# Side-chain changes in a minibinder against a Simiduia sulfur carrier protein

The site on this sulfur carrier protein from Simiduia poses a mixed chemical problem. Its strands display small hydrophobic side chains and an aspartate, its loops add amides, prolines and an aromatic ring, and a helical segment carries an arginine and a histidine. A binder must cover the nonpolar surface while accommodating the polar groups around it. Nothing here rests on binding measurements, and every structure and outcome is a prediction.

Target sequence: MLSLQINNQPVQAPAQSPLAEVLAQWPALPSQYAVAVNGQFVPRHQYSNFHLHDGDQIDVVVPVSGG

Starting design, a minibinder of 84 residues: DEILELLLDSGFTLSEVQSSKFMIVAFREIKGKDGKKYIYSLMYNKKKDILDVEKLDENDEDVEVKTIYGEDEVKEFLEKLKNQ

A model of the two together, with the target as the first chain:
């Protein structure tokens, strides 16, 4: 199991999990979002091949609406 | 900051990265010449002057991915994008 952080929330995932699999479990993703891992931008076509490591910090960034 | 102003003037919506305040994310929906919707997702690193560019089609698939290095090159890219 990997111990990860997504938007500073702890998440566990199976070893060798690609980013795509972890994001599939993240609730309520809109159509517009961007992802960074350890401060590095990850384009969507790389999600299935981006292999995560224990302690990775994932940022899922969505548009800010004016409420 | 000139880059942030240019992003706003180009119609982008800005968001900040929670773990890295030196990173700015920007989104803009555009309509291509084919009448289809595309989304630009940009990630700008203010410390390194690096802009990562992603253009997504309506199926959320990458149709363009590139990285732009240097403040002047980033400004030039955003000026071109503003005119689209």
């Amino acid at each position: 199991m990997l111990s990860l952080q997504i938007n500073n929330q702890p998440v566990q995932a199976p070893a060798q999990s690609p980013l795509a699999e972890v994001l599939a479990q993240w609730p309520a993703l809109p159509s517009q979002y961007a992802v960074a891992v350890n401060g590095q931008f990850v384009p969507r076509h790389q999600y299935s091949n981006f292999h995560l490591h224990d302690g990775d910090q994932i940022d899922v960034v969505v548009p800010v609406s004016g409420g | 900051d000139e880059i942030l102003e240019l992003l706003l003037d180009s119609g982008f919506t800005l968001s900040e990265v929670q773990s890295s305040k030196f990173m700015i994310v920007a989104f803009r929906e555009i309509k291509g010449k084919d009448g289809k919707k595309y989304i630009y997702s940009l990630m700008y690193n203010k410390k390194k002057d690096i802009l990562d560019v992603e253009k997504l089609d309506e199926n959320d698939e990458d149709v363009e991915v590139k990285t732009i290095y240097g403040e002047d090159e980033v400004k030039e890219f955003l000026e071109k994008l503003k005119n689209q």

Mutations always refer to the binder. Each variant is compared with the parent sequence, the most favorable design up to that point, which is initially the starting design.

## S15I/I39D

With S15I/I39D, predicted affinity is essentially unchanged, and the parent sequence is kept. In the binder's first strand, Ser15 hydrogen-bonds to the backbone of target Val62 and Val64. Isoleucine gives up these bonds for nonpolar contact with target Val61, Pro63 and Val64, possibly an even trade. In the third strand, Asp39 lies against target Gln32, as isoleucine did.

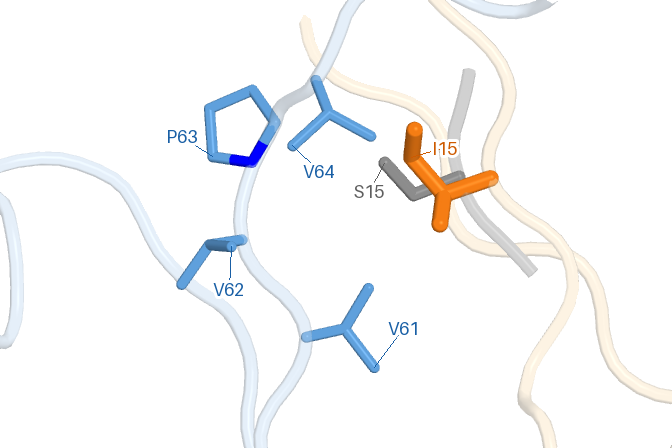
S15I beside target Val61, Val62, Pro63 and Val64, with the old side chain in gray, the new one in orange and target residues in blue. These views use one predicted model apiece and draw its polar contacts as dashes; a bond that most other predictions lack is treated as absent in the text.

## V25A/I39F

V25A/I39F is predicted to bind more tightly and becomes the parent sequence. Ala25, in the second strand, still touches target Val61, while Phe39 offers target Gln32 a flat aromatic surface. Binder Val17 and Phe27 now also reach Val61, and binder Met23 meets target Gly39. The smaller alanine may let its neighbors settle closer, although the two mutations cannot be credited separately.

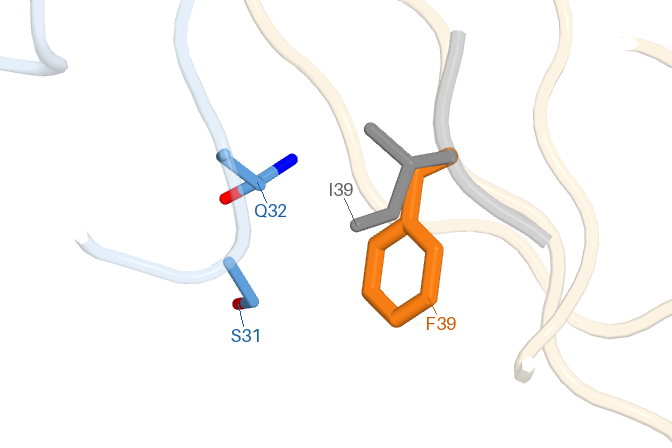
I39F with target Ser31 and Gln32.

## S15R/S20Q/D34S

Computed binding stays level for S15R/S20Q/D34S, which is not carried forward. Arg15 replaces the serine's hydrogen bonds with bonds to target Ser65 and the Pro63 backbone, and lies along Val61 and Pro63. In the binder's loops, Gln20 gains contact with target Gly39, while position 34 remains off the interface. Binder Phe27 loses target Gln32, and the new contacts bring no net advantage.

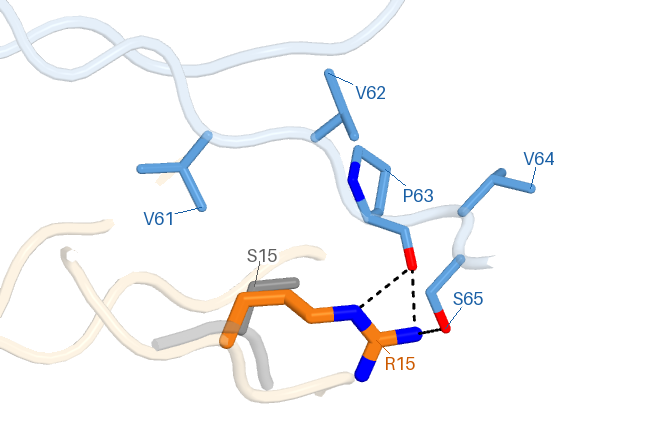
S15R with the target segment from Val61 to Ser65.

## L14H/S15A/D52E

The modelled interface deteriorates with L14H/S15A/D52E, so the parent sequence stands. Ala15 has no hydroxyl to bond with the target backbone and only grazes target Val61 and Val62. His14, like leucine, is marginal to target Val64, and Glu52 keeps the fourth strand's contact with target Phe41. Losing the hydrogen bonds at position 15 without substantial contact in return is a plausible cause.

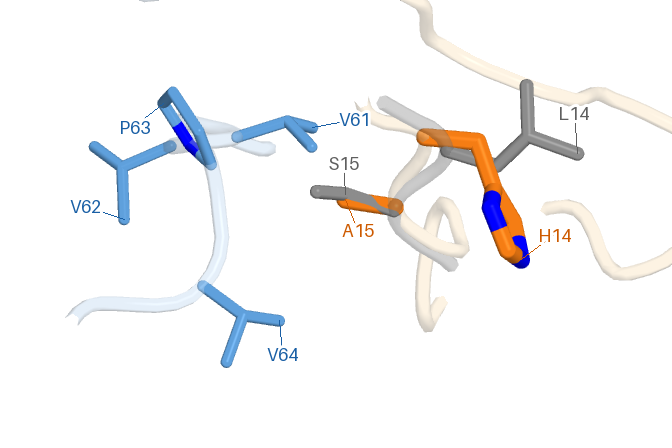
S15A and L14H near target Val61, Val62, Pro63 and Val64.

## Q18K/M23L

Q18K/M23L is expected to bind about as well as the parent sequence and is set aside. Binder loop residue Gln18 rests against target Asn7, whereas lysine only brushes Asn7, Asn8 and Asp59, forming no salt bridge despite the nearby acid. Leu23 preserves the methionine's contact with target Gly39, a conservative exchange between nonpolar side chains.

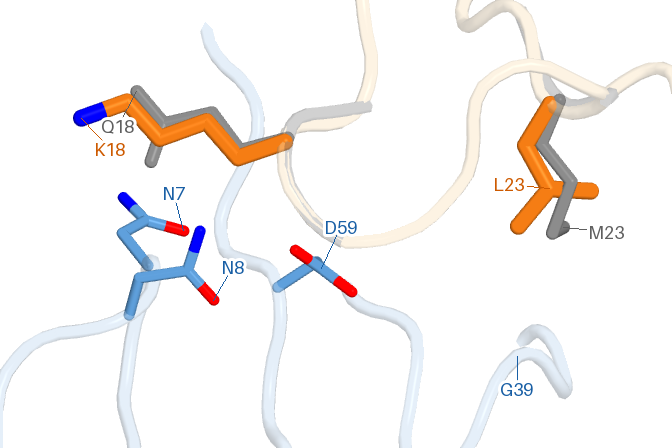
Q18K and M23L with target Asn7, Asn8, Gly39 and Asp59.

## T13Y/V17H/Y40N

Predicted affinity decreases for T13Y/V17H/Y40N, and none of these mutations is kept. His17 still meets target Asp59 and Val61, but puts a larger, polar ring in place of a compact loop valine. Positions 13 and 40 lose their faint target contacts. Backbone hydrogen bonds also disappear between binder Ser15 and target Val64, and between binder Ser19 and target Asp59, suggesting that this stretch of the binder has been displaced.

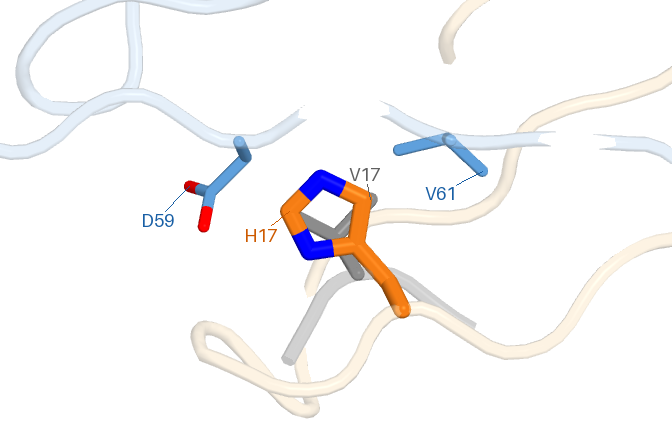
V17H with target Asp59 and Val61.

## S15R/S41A/D60Y

S15R/S41A/D60Y is expected to be a stronger binder, and all three mutations enter the parent sequence. Arg15 again lies along target Val61 and Pro63 and bonds to the Pro63 backbone. Ala41, in the third strand, lightly touches target Tyr33, Ala34 and Phe41, a largely nonpolar setting. Loop residue Tyr60 abandons the aspartate's salt bridge with target Arg44 and contacts Ser31 instead. Because S15R brought no net gain in its earlier combination, the other mutations may supply the benefit.

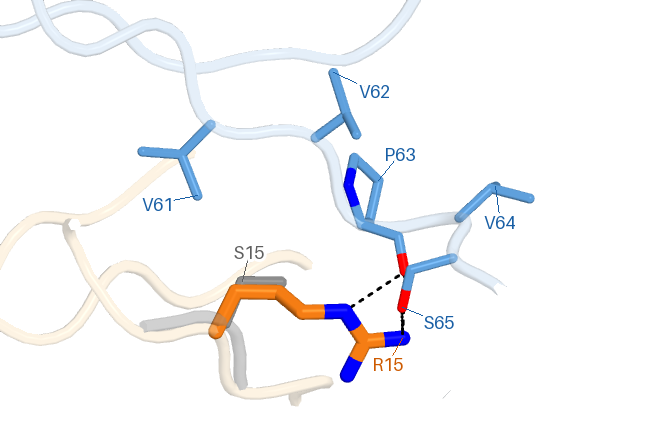
S15R alongside target residues Val61 through Ser65.

## E29N/D62V

Computed binding goes up with E29N/D62V, which is adopted as the parent sequence. Glu29, in the second strand, scarcely reaches target Gln32, but asparagine hydrogen-bonds to it, and binder Tyr60 now does so too. In a binder loop, Asp62 bonds to target His45 and to the Arg44 and His45 backbone; valine simply nestles against both residues. Binder Gln18 also gains a bond to target Asn8. The closer engagement of Gln32, or the removal of charges that are costly to desolvate, could explain the gain.

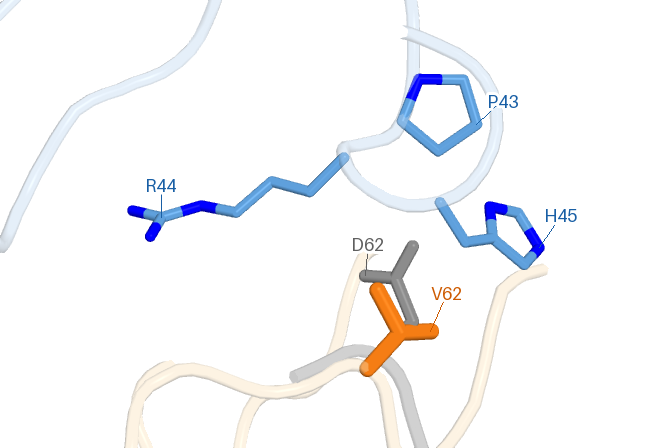
D62V with target Pro43, Arg44 and His45.

## S20Q/N45D

The modelled interface is neither better nor worse with S20Q/N45D, leaving the parent sequence unchanged. The longer Gln20 turns a glancing contact with target Gly39 into a steady one, while position 45 in the binder's third strand stays clear of the target. Binder Val17 and Met23 regain target Val61 and Gly39, respectively, with no apparent benefit.

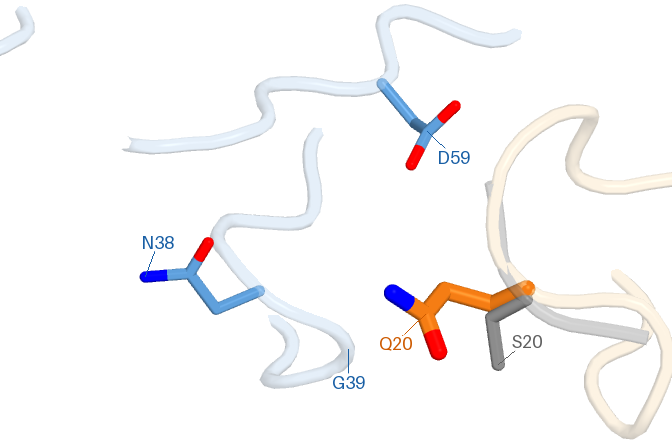
S20Q with target Asn38, Gly39 and Asp59.

## F27L/N29H

F27L/N29H is predicted to bind much more weakly and is discarded. From the second strand, binder Phe27 spans target Tyr33, Ala34, Val61, Val62 and Pro63. The smaller leucine no longer reaches Ala34 or Val62, and His29 touches target Gln32 without the asparagine's hydrogen bond. Binder Arg15 also loses its hold on target Val61 and Pro63. The phenyl ring probably anchors this hydrophobic patch, though the change at position 29 may share responsibility.

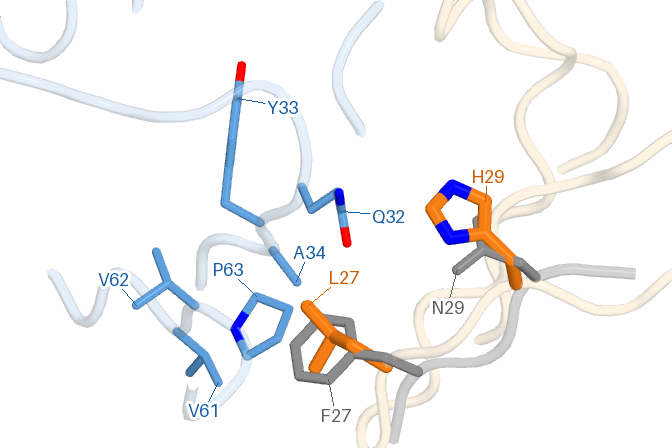
F27L and N29H among target Gln32, Tyr33, Ala34, Val61, Val62 and Pro63.

## E16D/F39V

E16D/F39V is expected to be a weaker binder, and the parent sequence is retained. Position 16, in the first strand, only skims target Val61 with either acid. Val39 still contacts target Gln32 but offers less surface than phenylalanine. Hydrogen bonds from binder Tyr60 to Gln32 and from binder Gln18 to target Asn8 are lost, although the Tyr60 backbone gains one to target Arg44. The ring at position 39 may help organize the contacts around Gln32.

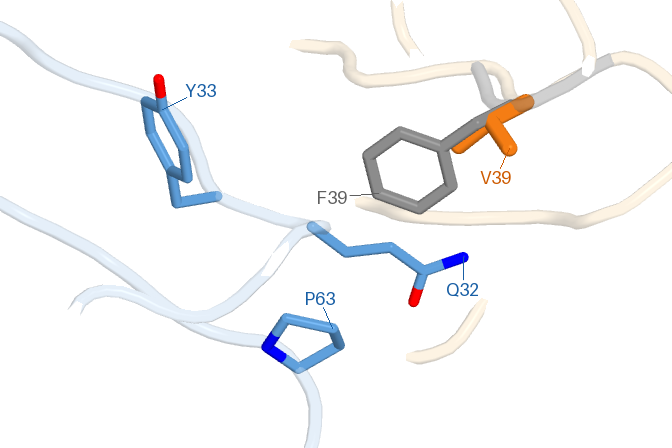
F39V with target Gln32, Tyr33 and Pro63.

## Q18K/D52L

Computed binding goes down for Q18K/D52L, so it is not kept. Lys18 loses the glutamine's hydrogen bond to target Asn8 and the backbone bond to target Asp59. Leu52 contacts target Phe41, as aspartate did, and binder Met43 loses target Ala36. Although leucine might seem better suited to an aromatic partner, the earlier neutral result with Q18K casts some suspicion on D52L. The parent sequence has changed since then, so this remains uncertain.

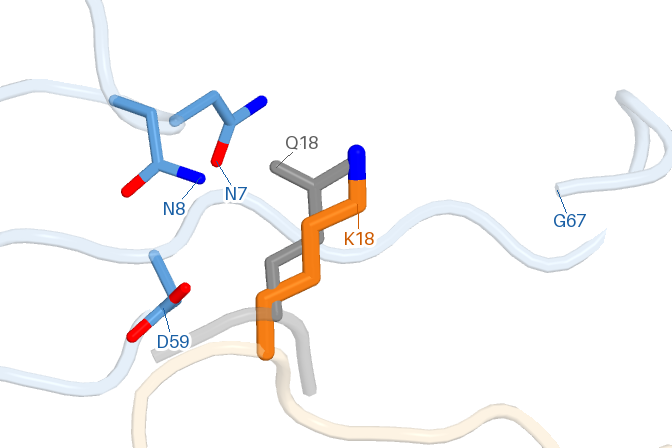
Q18K with target Asn7, Asn8, Asp59 and Gly67.

## T13I/Q18A/R28K

Predicted affinity increases with T13I/Q18A/R28K, making it the parent sequence. Ile13, like threonine, is only marginally in touch with target Pro63, and position 28 remains away from the target. Ala18 gives up the same hydrogen bonds to target Asn8 and Asp59 that lysine did, so these appear dispensable. Binder Met43 also loses target Ala34 and Ala36. The contacts do not explain the improvement.

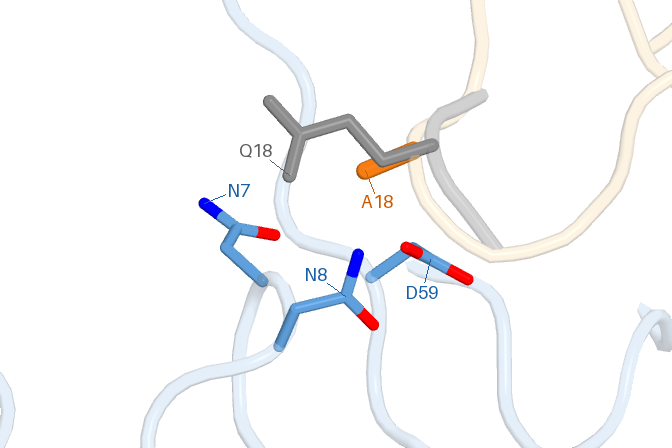
Q18A with target Asn7, Asn8 and Asp59.

## D34S/M43F

D34S/M43F is predicted to bind more weakly and is dropped. Binder position 34 again makes no lasting target contact. In the third strand, Met43 rests on target Phe41, and phenylalanine extends this contact to Ala34 and Ala36. Binder Ala18 gains contact with target Asn7 and a backbone bond to Asn8, but binder Val65 separates from target His45. A rigid ring may fit here less well than flexible methionine.

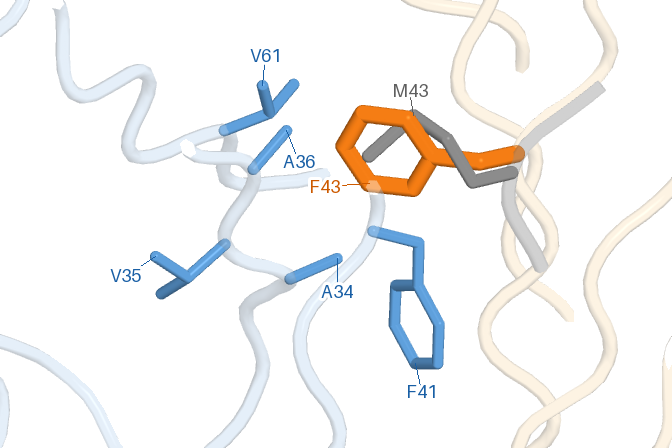
M43F with target Ala34, Val35, Ala36, Phe41 and Val61.

## S20Q/E61K/T67H

S20Q/E61K/T67H leaves predicted affinity about the same, and the parent sequence stays in place. Gln20 once more reaches target Gly39. Neither binder position 61, in a loop, nor 67, in the fifth strand, engages the target, which may be why even a charge reversal is tolerated. Binder Met43 gains target Ala34 and Val35, while binder Val65 loses target His45.

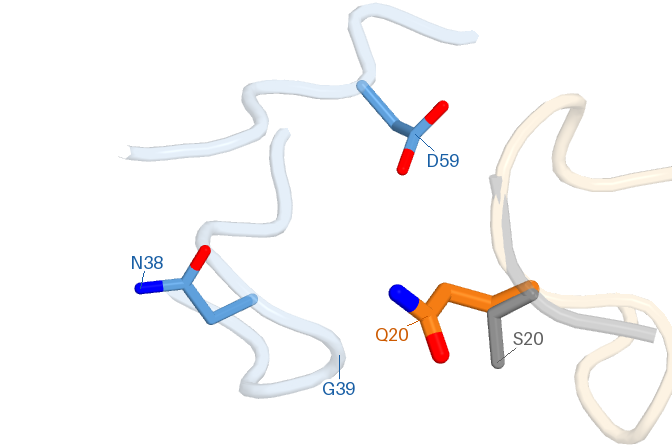
S20Q near target Asn38, Gly39 and Asp59.

## I24V/M43F

With I24V/M43F the modelled interface deteriorates, and the variant is not adopted. Binder position 24, in the second strand, has no stable target contact with either side chain. Phe43 touches target Ala36 as well as Phe41. M43F has now accompanied weaker predicted binding with two different partners, both off the interface, so the ring is the likely cause despite its wider contact.

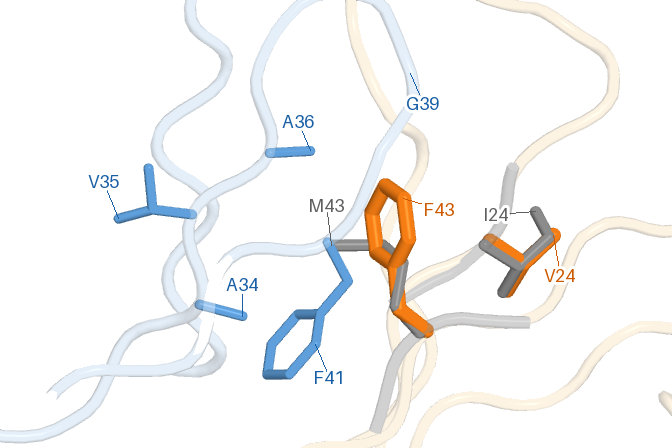
M43F and I24V with target Ala34, Val35, Ala36, Gly39 and Phe41.

## The resulting design

The best design overall carries T13I/S15R/Q18A/V25A/R28K/E29N/I39F/S41A/D60Y/D62V. It is predicted to bind much more tightly than the starting design, and its interface is modelled with confidence.

Final sequence: DEILELLLDSGFILREVASSKFMIAAFKNIKGKDGKKYFYALMYNKKKDILDVEKLDENYEVVEVKTIYGEDEVKEFLEKLKNQ

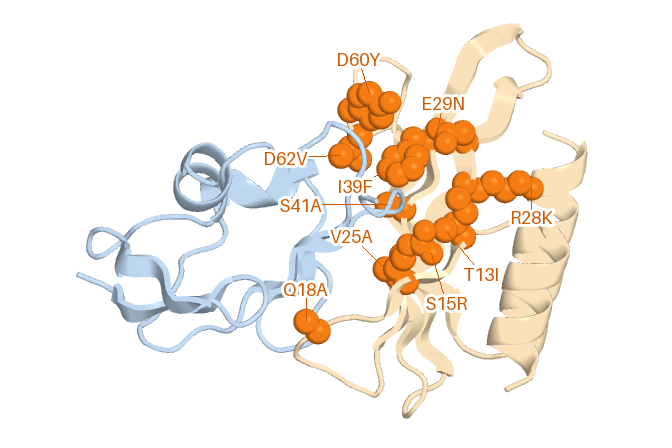
The final complex, with the target in pale blue, the binder in pale orange and side chains that differ from the starting design as orange spheres.

## What the target asks of a binder

Because the mutations come in groups, individual preferences are inferences. Over target Tyr33, Ala34 and Val61 to Pro63, the predictions favor a broad aromatic side chain, binder Phe27, flanked by small nonpolar Val17 and Ala25. Binder position 15 appears to need either backbone hydrogen bonds or substantial nonpolar contact, and arginine supplies both. Around target Gln32, the favored arrangement is an aromatic Phe39 with hydrogen bonds from Asn29 and Tyr60, while binder Ser19 bonds to target Asp59.

Against target Phe41, the predictions favor keeping binder Met43 and Asp52. Binder Glu54 adjoins that ring and bonds to the backbone of target Arg44, and nonpolar Leu56, Val62 and Val65 of the binder cover target Pro43 to His45 without needing a salt bridge.

The predictions argue most strongly against F27L/N29H, and repeatedly against phenylalanine at binder position 43. Alanine at 15, histidine at 17, valine at 39 and glutamate or leucine at 52 all occur in variants with weaker predicted binding. Extending binder position 20 toward target Gly39 brings no evident gain, so an added contact alone is not a reason to expect a better design.